User: The target is a DUF3081 domain-containing protein from Gammaproteobacteria.

Target sequence: MSLSQHLFVFNHVLSKGKKHDDKYHLDGLTAWHDIDGYTCYLGYRDLVMTLMFHGRFSYEYQDRIVYNDFNSLVMGIFRRLSSNSIVG

Starting nanobody, numbered sequentially: EVQLVESGGGLVQAGGSLRLSCAASGSISNIFQQRWYRQAPGKQRELVASIFQAGVTIYVDSVKGRFTISRDNAENTLYLQMNSLKPEDTAVYYCWDFDYGEDFAYYWGQGTQVTVSS

Computed backbone of the complex, before any changes:
Amino acid sequence: MSLSQHLFVFNHVLSKGKKHDDKYHLDGLTAWHDIDGYTCYLGYRDLVMTLMFHGRFSYEYQDRIVYNDFNSLVMGIFRRLSSNSIVG
Amino acid sequence: EVQLVESGGGLVQAGGSLRLSCAASGSISNIFQQRWYRQAPGKQRELVASIFQAGVTIYVDSVKGRFTISRDNAENTLYLQMNSLKPEDTAVYYCWDFDYGEDFAYYWGQGTQVTVSS
Repeated sequence: MSLSQHLFVFNHVLSKGKKHDDKYHLDGLTAWHDIDGYTCYLGYRDLVMTLMFHGRFSYEYQDRIVYNDFNSLVMGIFRRLSSNSIVG
Repeated sequence: EVQLVESGGGLVQAGGSLRLSCAASGSISNIFQQRWYRQAPGKQRELVASIFQAGVTIYVDSVKGRFTISRDNAENTLYLQMNSLKPEDTAVYYCWDFDYGEDFAYYWGQGTQVTVSS
């Protein structure tokens, strides 16, 4: 799973998600950013992925099952959107 | 290989307006985020405004309501509309582009001077 795929999904959540409390929500994912947009976040349950300038990233989570579910969800969204774009 | 070229800077009196452009040369297909920065003499380069691929915009407090960032995807051009200019807006303005590709490329423009006289 590449950072590029996470950034793609982040933008999808920003574009199609419903905004609530300054966060964007779609398909169990939450996307938000800091006040200047320098740091971006992608969340799933208690997992928070921090997307940083220069392509760095980190995760905070309690449960590896949540981490695995998050990765599967992000990849699944990426594959569907890439397939729809080709078909589209 | 992408090159960013700013234009539209110049000398303007306080209260005036300028529109900055940042044209991209080369192939850009996967923009994540674009930004305008500025740097006044003797100061650090600071963020002015950001725009995400999704069209969501962010402004620093000092320019909210006066500046508008926008993008023309067909022309690969980023804009900064600057209204109600103040002498403290005097700076070199730089565009910045972050693309997500194999190597995560980001690019800086060379800058355009904006001078606001009182």

All structures and binding effects here are computed, and none is measured.

The first round combines S50→R, F52→I and G101→V in the nanobody. What happens?

Model: In CDR2, S50 grazes target D36, while F52 rests against target F10, L14, H33 and C40. The backbone of G101, in CDR3, hydrogen-bonds to target S4. The variant is far less likely to bind, by the model, and has no reliable pose. Shrinking F52 may leave a hydrophobic patch poorly covered, but no mutation is isolated.

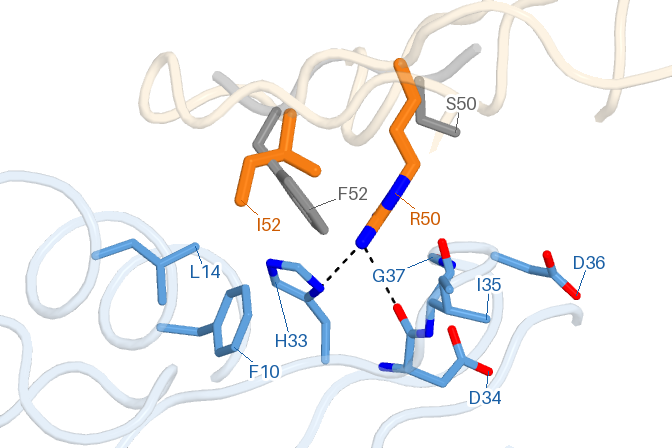
F52→I and S50→R near target F10, L14, H33 and D36, with old side chains gray, new ones orange and target residues blue. Here and below, any dashes link polar atoms that lie close in one sampled model; a bond that most other predictions lack is treated as absent in the text.

User: What about F104→M?

Model: This CDR3 ring touches target L3, S4 and G55. The mutation is predicted to improve binding and becomes the reference. Methionine keeps L3 and S4 but leaves G55; a flexible hydrophobic chain may fit this helix better than a rigid ring.

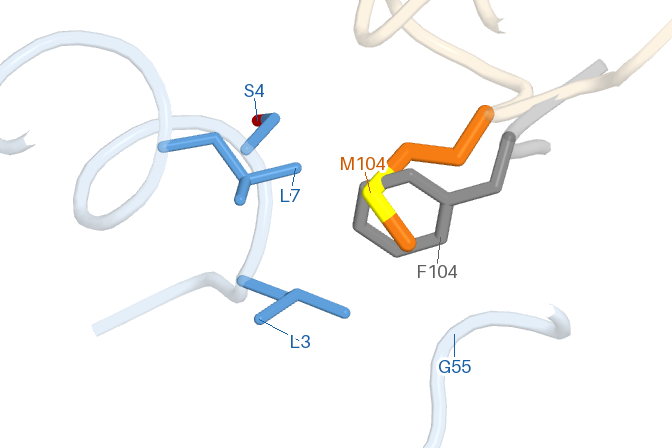
F104→M with target L3, S4, L7 and G55.

User: And Y59→F?

Model: Y59, in CDR2, has no lasting contact with the target. Predicted binding is about unchanged, so the reference stays. Phenylalanine makes no steady contact either, suggesting the hydroxyl matters little, although binder V56 now reaches target Y24.

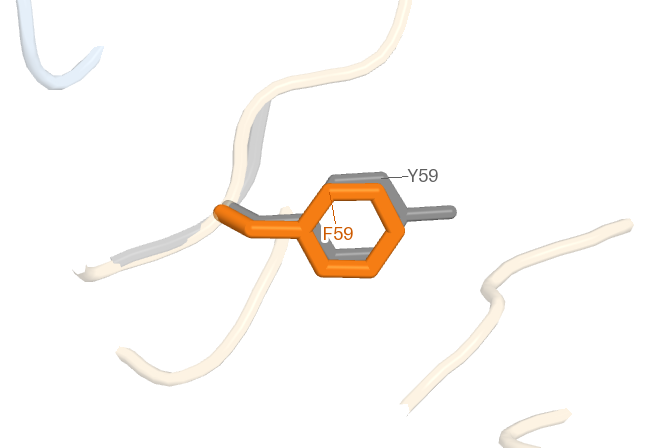
Y59→F, with no target residue close enough to draw.

User: What does Y100→W do?

Model: Y100, in CDR3, lies against target S4, L7 and F8. Tryptophan comes out behind in the prediction and is dropped. It touches the same residues, so the contacts don't explain the loss.

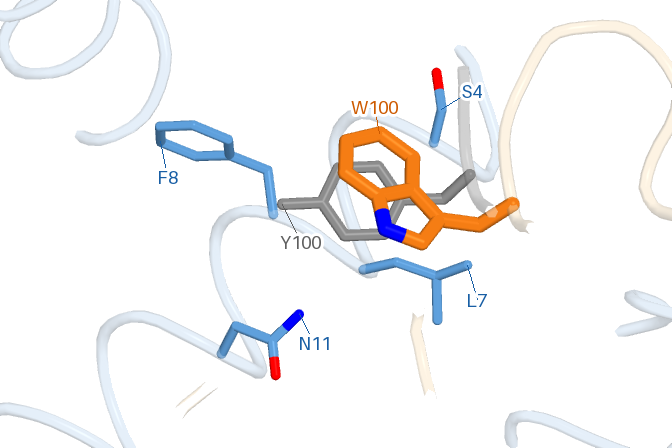
Y100→W with target S4, L7, F8 and N11.

User: How does F32→L fare?

Model: In the reference, this CDR1 ring meets target L7, F10 and C40. The mutation is expected to reduce affinity, so F32 stays. Leucine keeps L7 and F10 and adds target N11 and F53, but loses C40. A flat ring probably fills this hydrophobic site better.

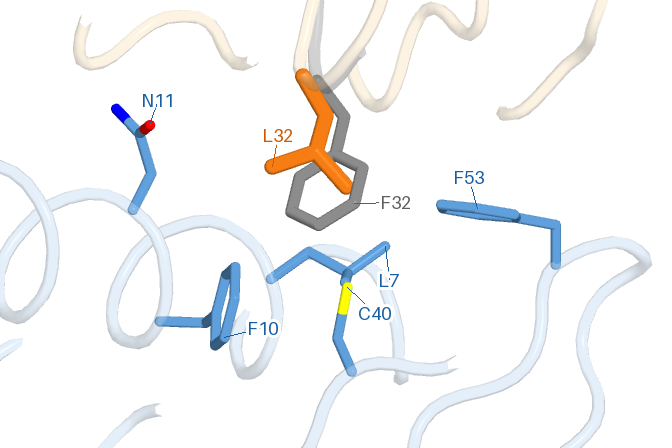
F32→L with target L7, F10, N11, C40 and F53.

User: Suppose F32→N, A54→Y and G101→L come together.

Model: F32 covers target L7, F10 and C40, A54 in CDR2 touches target L14 and S15, and G101 only brushes target S4. The combination is predicted to impair binding severely, with no dependable pose. A polar asparagine among hydrophobic residues or crowding by tyrosine could be responsible, but their effects can't be separated.

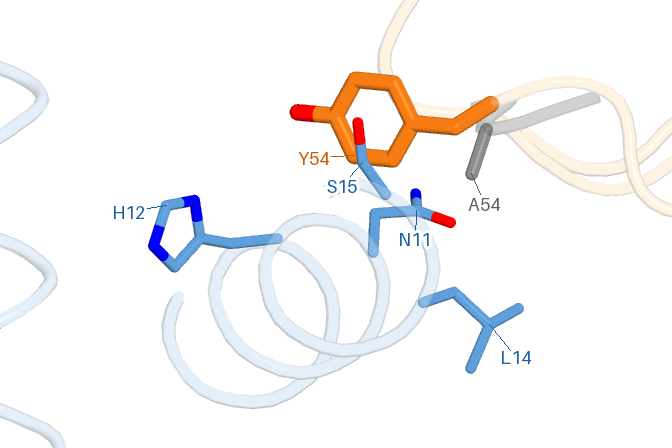
A54→Y, laid onto the reference pose, with target N11, H12, L14 and S15.

User: What about F32→W, V56→L and Y106→F?

Model: F32 sits on target L7, F10 and C40, and V56 in CDR2 on target L14. Y106, in CDR3, leans on target H54 and hydrogen-bonds to it. By the model this variant is less likely to bind, and it is set aside. W32 loses F10, L56 keeps L14, and F106, lacking the hydroxyl, trades H54 for target F53. Binder R35 leaves target Y38 and bonds to the target's D36 backbone, while binder F98 loses L7. Any of these shifts could contribute.

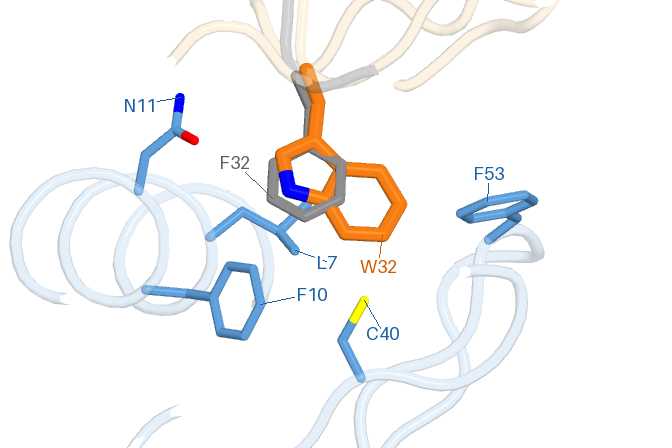
F32→W with target L7, F10, N11, C40 and F53.

User: And F32→L with Y100→N and Y106→L?

Model: These rings contact target L7, F10 and C40 (F32), S4, L7 and F8 (Y100), and H54 (Y106). The variant falls far behind in the prediction, and the model cannot place it confidently. F32→L is already unfavorable alone; removing the other rings plausibly strips away more packing and the bond to H54.

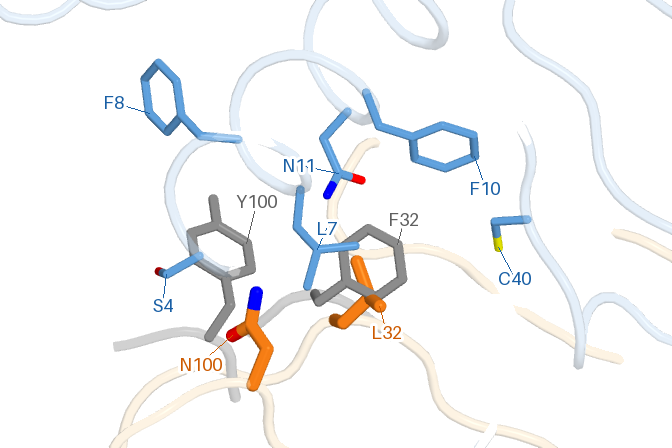
F32→L and Y100→N with target S4, L7, F8, F10, N11 and C40.

User: What happens with I58→A?

Model: I58, in CDR2, presses on target H33 and D36. The mutation is expected to enhance affinity and joins F104→M in the reference. Alanine keeps only D36, but binder S50 and R35 gain hydrogen bonds to the backbones of target D36 and Y38, respectively, and binder V56 reaches target Y24. Binder Q53 stops packing against target N11, and Y100 leaves target S4. Less bulk may let the target's D36 loop settle closer.

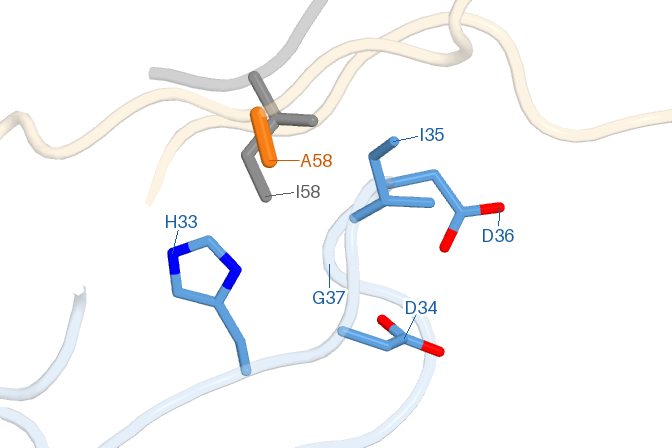
I58→A with target H33, D34, I35, D36 and G37.

User: How about S50→V, F52→S and A58→R?

Model: S50 bonds to the backbone of target D36, A58 touches that same residue, and F52 covers target F10, L14, H33 and C40. Predicted affinity drops sharply, and no credible pose emerges. Valine cannot make serine's side-chain bond, serine cannot replace a ring, and arginine restores bulk at 58; each is a possible cause.

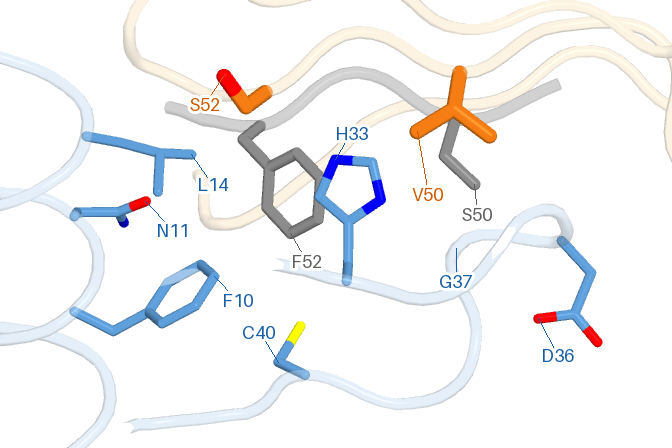
F52→S and S50→V with target F10, L14, H33, D36 and C40.

User: What does R35→H do?

Model: Binder R35, in CDR1, lies along target Y38 and hydrogen-bonds to its backbone. Histidine is predicted to impair binding and is not kept. It only skims target G37 and F53, probably because it lacks arginine's reach. Binder F52 gains G37, but binder Y59 loses a backbone bond with target I35.

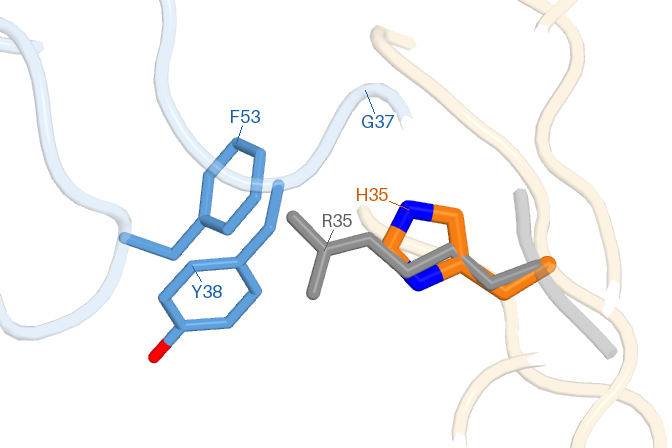
R35→H with target G37, Y38 and F53.

User: And Y59→H?

Model: In the reference, Y59 pairs backbone to backbone with target I35. The prediction comes out about level, so tyrosine stays. Histidine just grazes target I35 and D36, while binder V60 picks up D36. As with phenylalanine, the ring's identity seems unimportant.

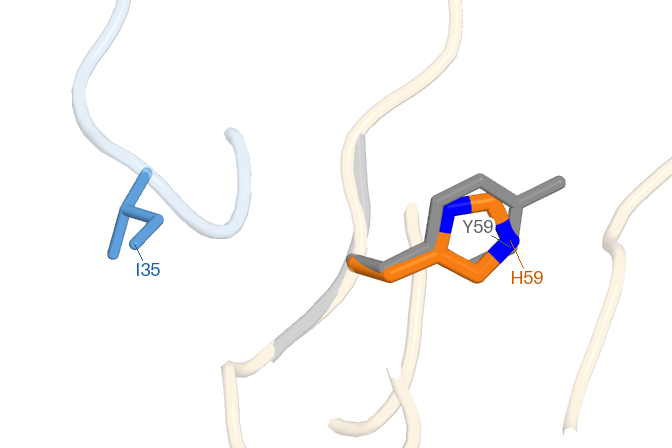
Y59→H with target I35.

User: What follows from F52→S, F98→V and Y100→L?

Model: F52 contacts target F10, L14, H33 and C40. In CDR3, F98 touches target L7, and Y100 touches L7 and F8. The model finds this variant much less likely to bind and settles on no clear pose. Lost aromatic packing is a plausible cause, though no single mutation can be blamed.

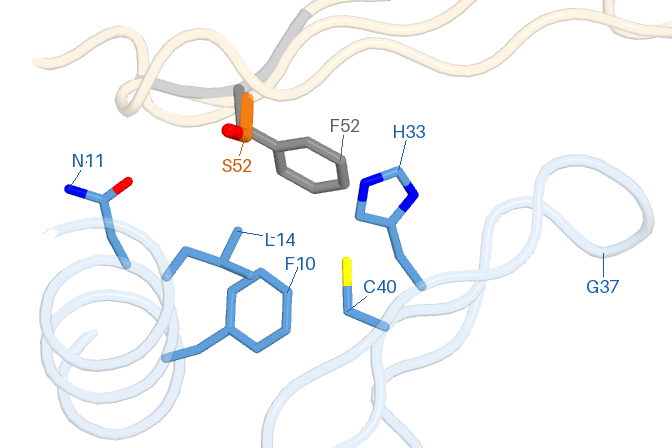
F52→S with target F10, N11, L14, H33, G37 and C40.

User: What about F52→Q alone?

Model: It replaces the ring lying on target F10, L14, H33 and C40. Glutamine is expected to reduce affinity greatly, leaving no trustworthy pose. This isolates position 52, which appears to need a large hydrophobic ring, consistent with the combinations containing isoleucine or serine there.

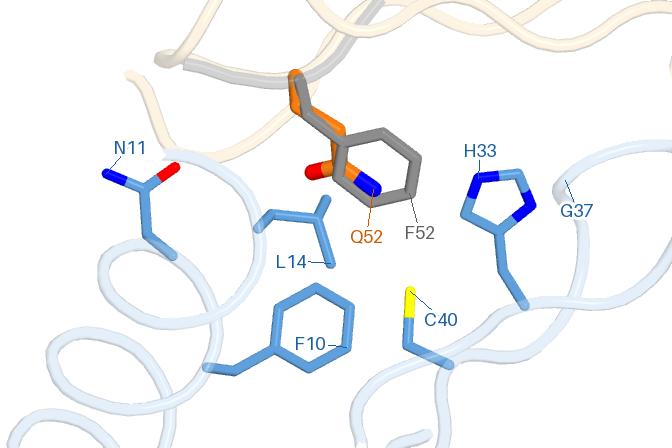
F52→Q with target F10, N11, L14, H33, G37 and C40.

User: How do A54→P, F98→L and G101→Y fare?

Model: A54 touches target L14 and S15, F98 touches target L7, and G101 has no steady partner. Together they come out ahead in the prediction, and all enter the reference. P54 sits on target N11 and S15, L98 moves to target F53, and Y101 makes no lasting contact. Binder V60 gains target D36, while binder Q53 loses its bond to N11. Proline may stiffen CDR2, or leucine may fit better, but neither is tested alone.

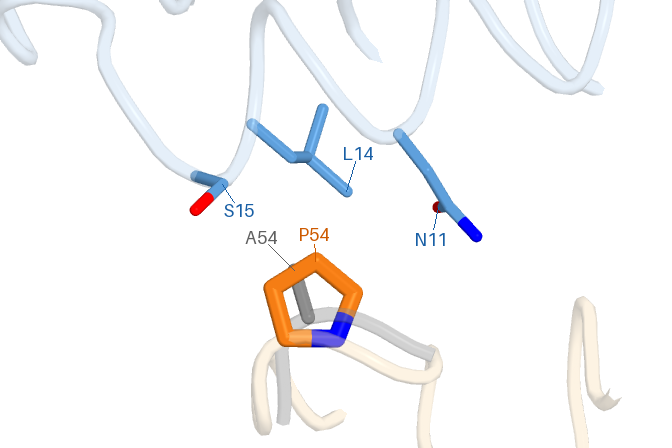
A54→P with target N11, L14 and S15.

User: And Y100→F?

Model: Y100 now lies on target S4, L7 and F8 and hydrogen-bonds to target N11. Phenylalanine is predicted to impair binding, so tyrosine remains. The packing survives but the bond disappears, which points to a role for the hydroxyl, something tryptophan also lacks.

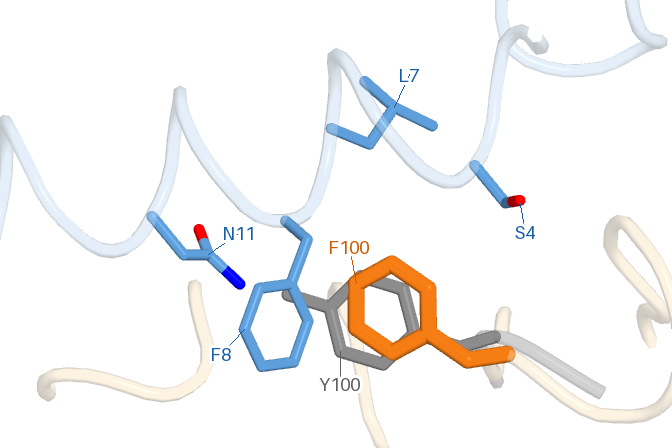
Y100→F with target S4, L7, F8 and N11.

User: Which design is best overall, and what does this target want?

Model: The best carries A54→P, I58→A, F98→L, G101→Y and F104→M. It comes out far ahead of the start in the prediction, with a confidently modelled interface.

Its sequence: EVQLVESGGGLVQAGGSLRLSCAASGSISNIFQQRWYRQAPGKQRELVASIFQPGVTAYVDSVKGRFTISRDNAENTLYLQMNSLKPEDTAVYYCWDLDYYEDMAYYWGQGTQVTVSS

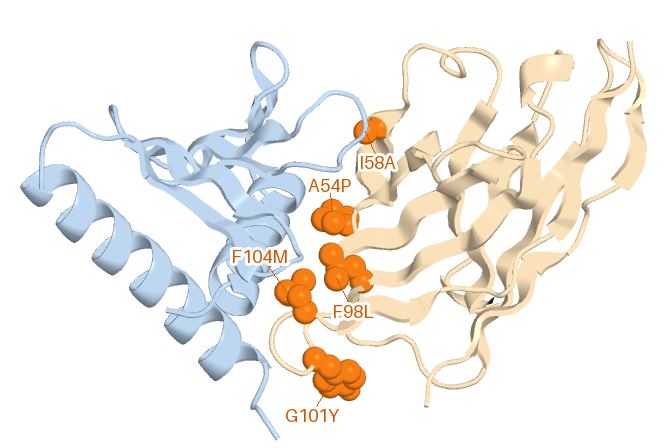
The final complex, with the target pale blue, the binder pale orange and side chains that differ from the start as orange spheres.

The predictions favor hydrophobic cover along the target helix from L3 to L14. That means phenylalanines at binder 32 and 52, over target F10 and C40; tyrosine at 100, packing on target L7 and F8 and bonding to N11; and flexible methionine at 104, beside target L3.

At the target's I35 to Y38 loop, they favor a small residue at binder 58 and long arginine at 35, with binder Q33, S50 and Y59 bonding to the target's backbone. Binder W96, L98 and Y106 cover target F53 and H54, though their individual contributions are untested. P54, L98 and Y101 are supported only as a set, and position 59 tolerates other rings.

By the model, the things to avoid are a polar replacement for F52, leucine at 32, histidine at 35, tryptophan or phenylalanine at 100, and removing several interface rings at once.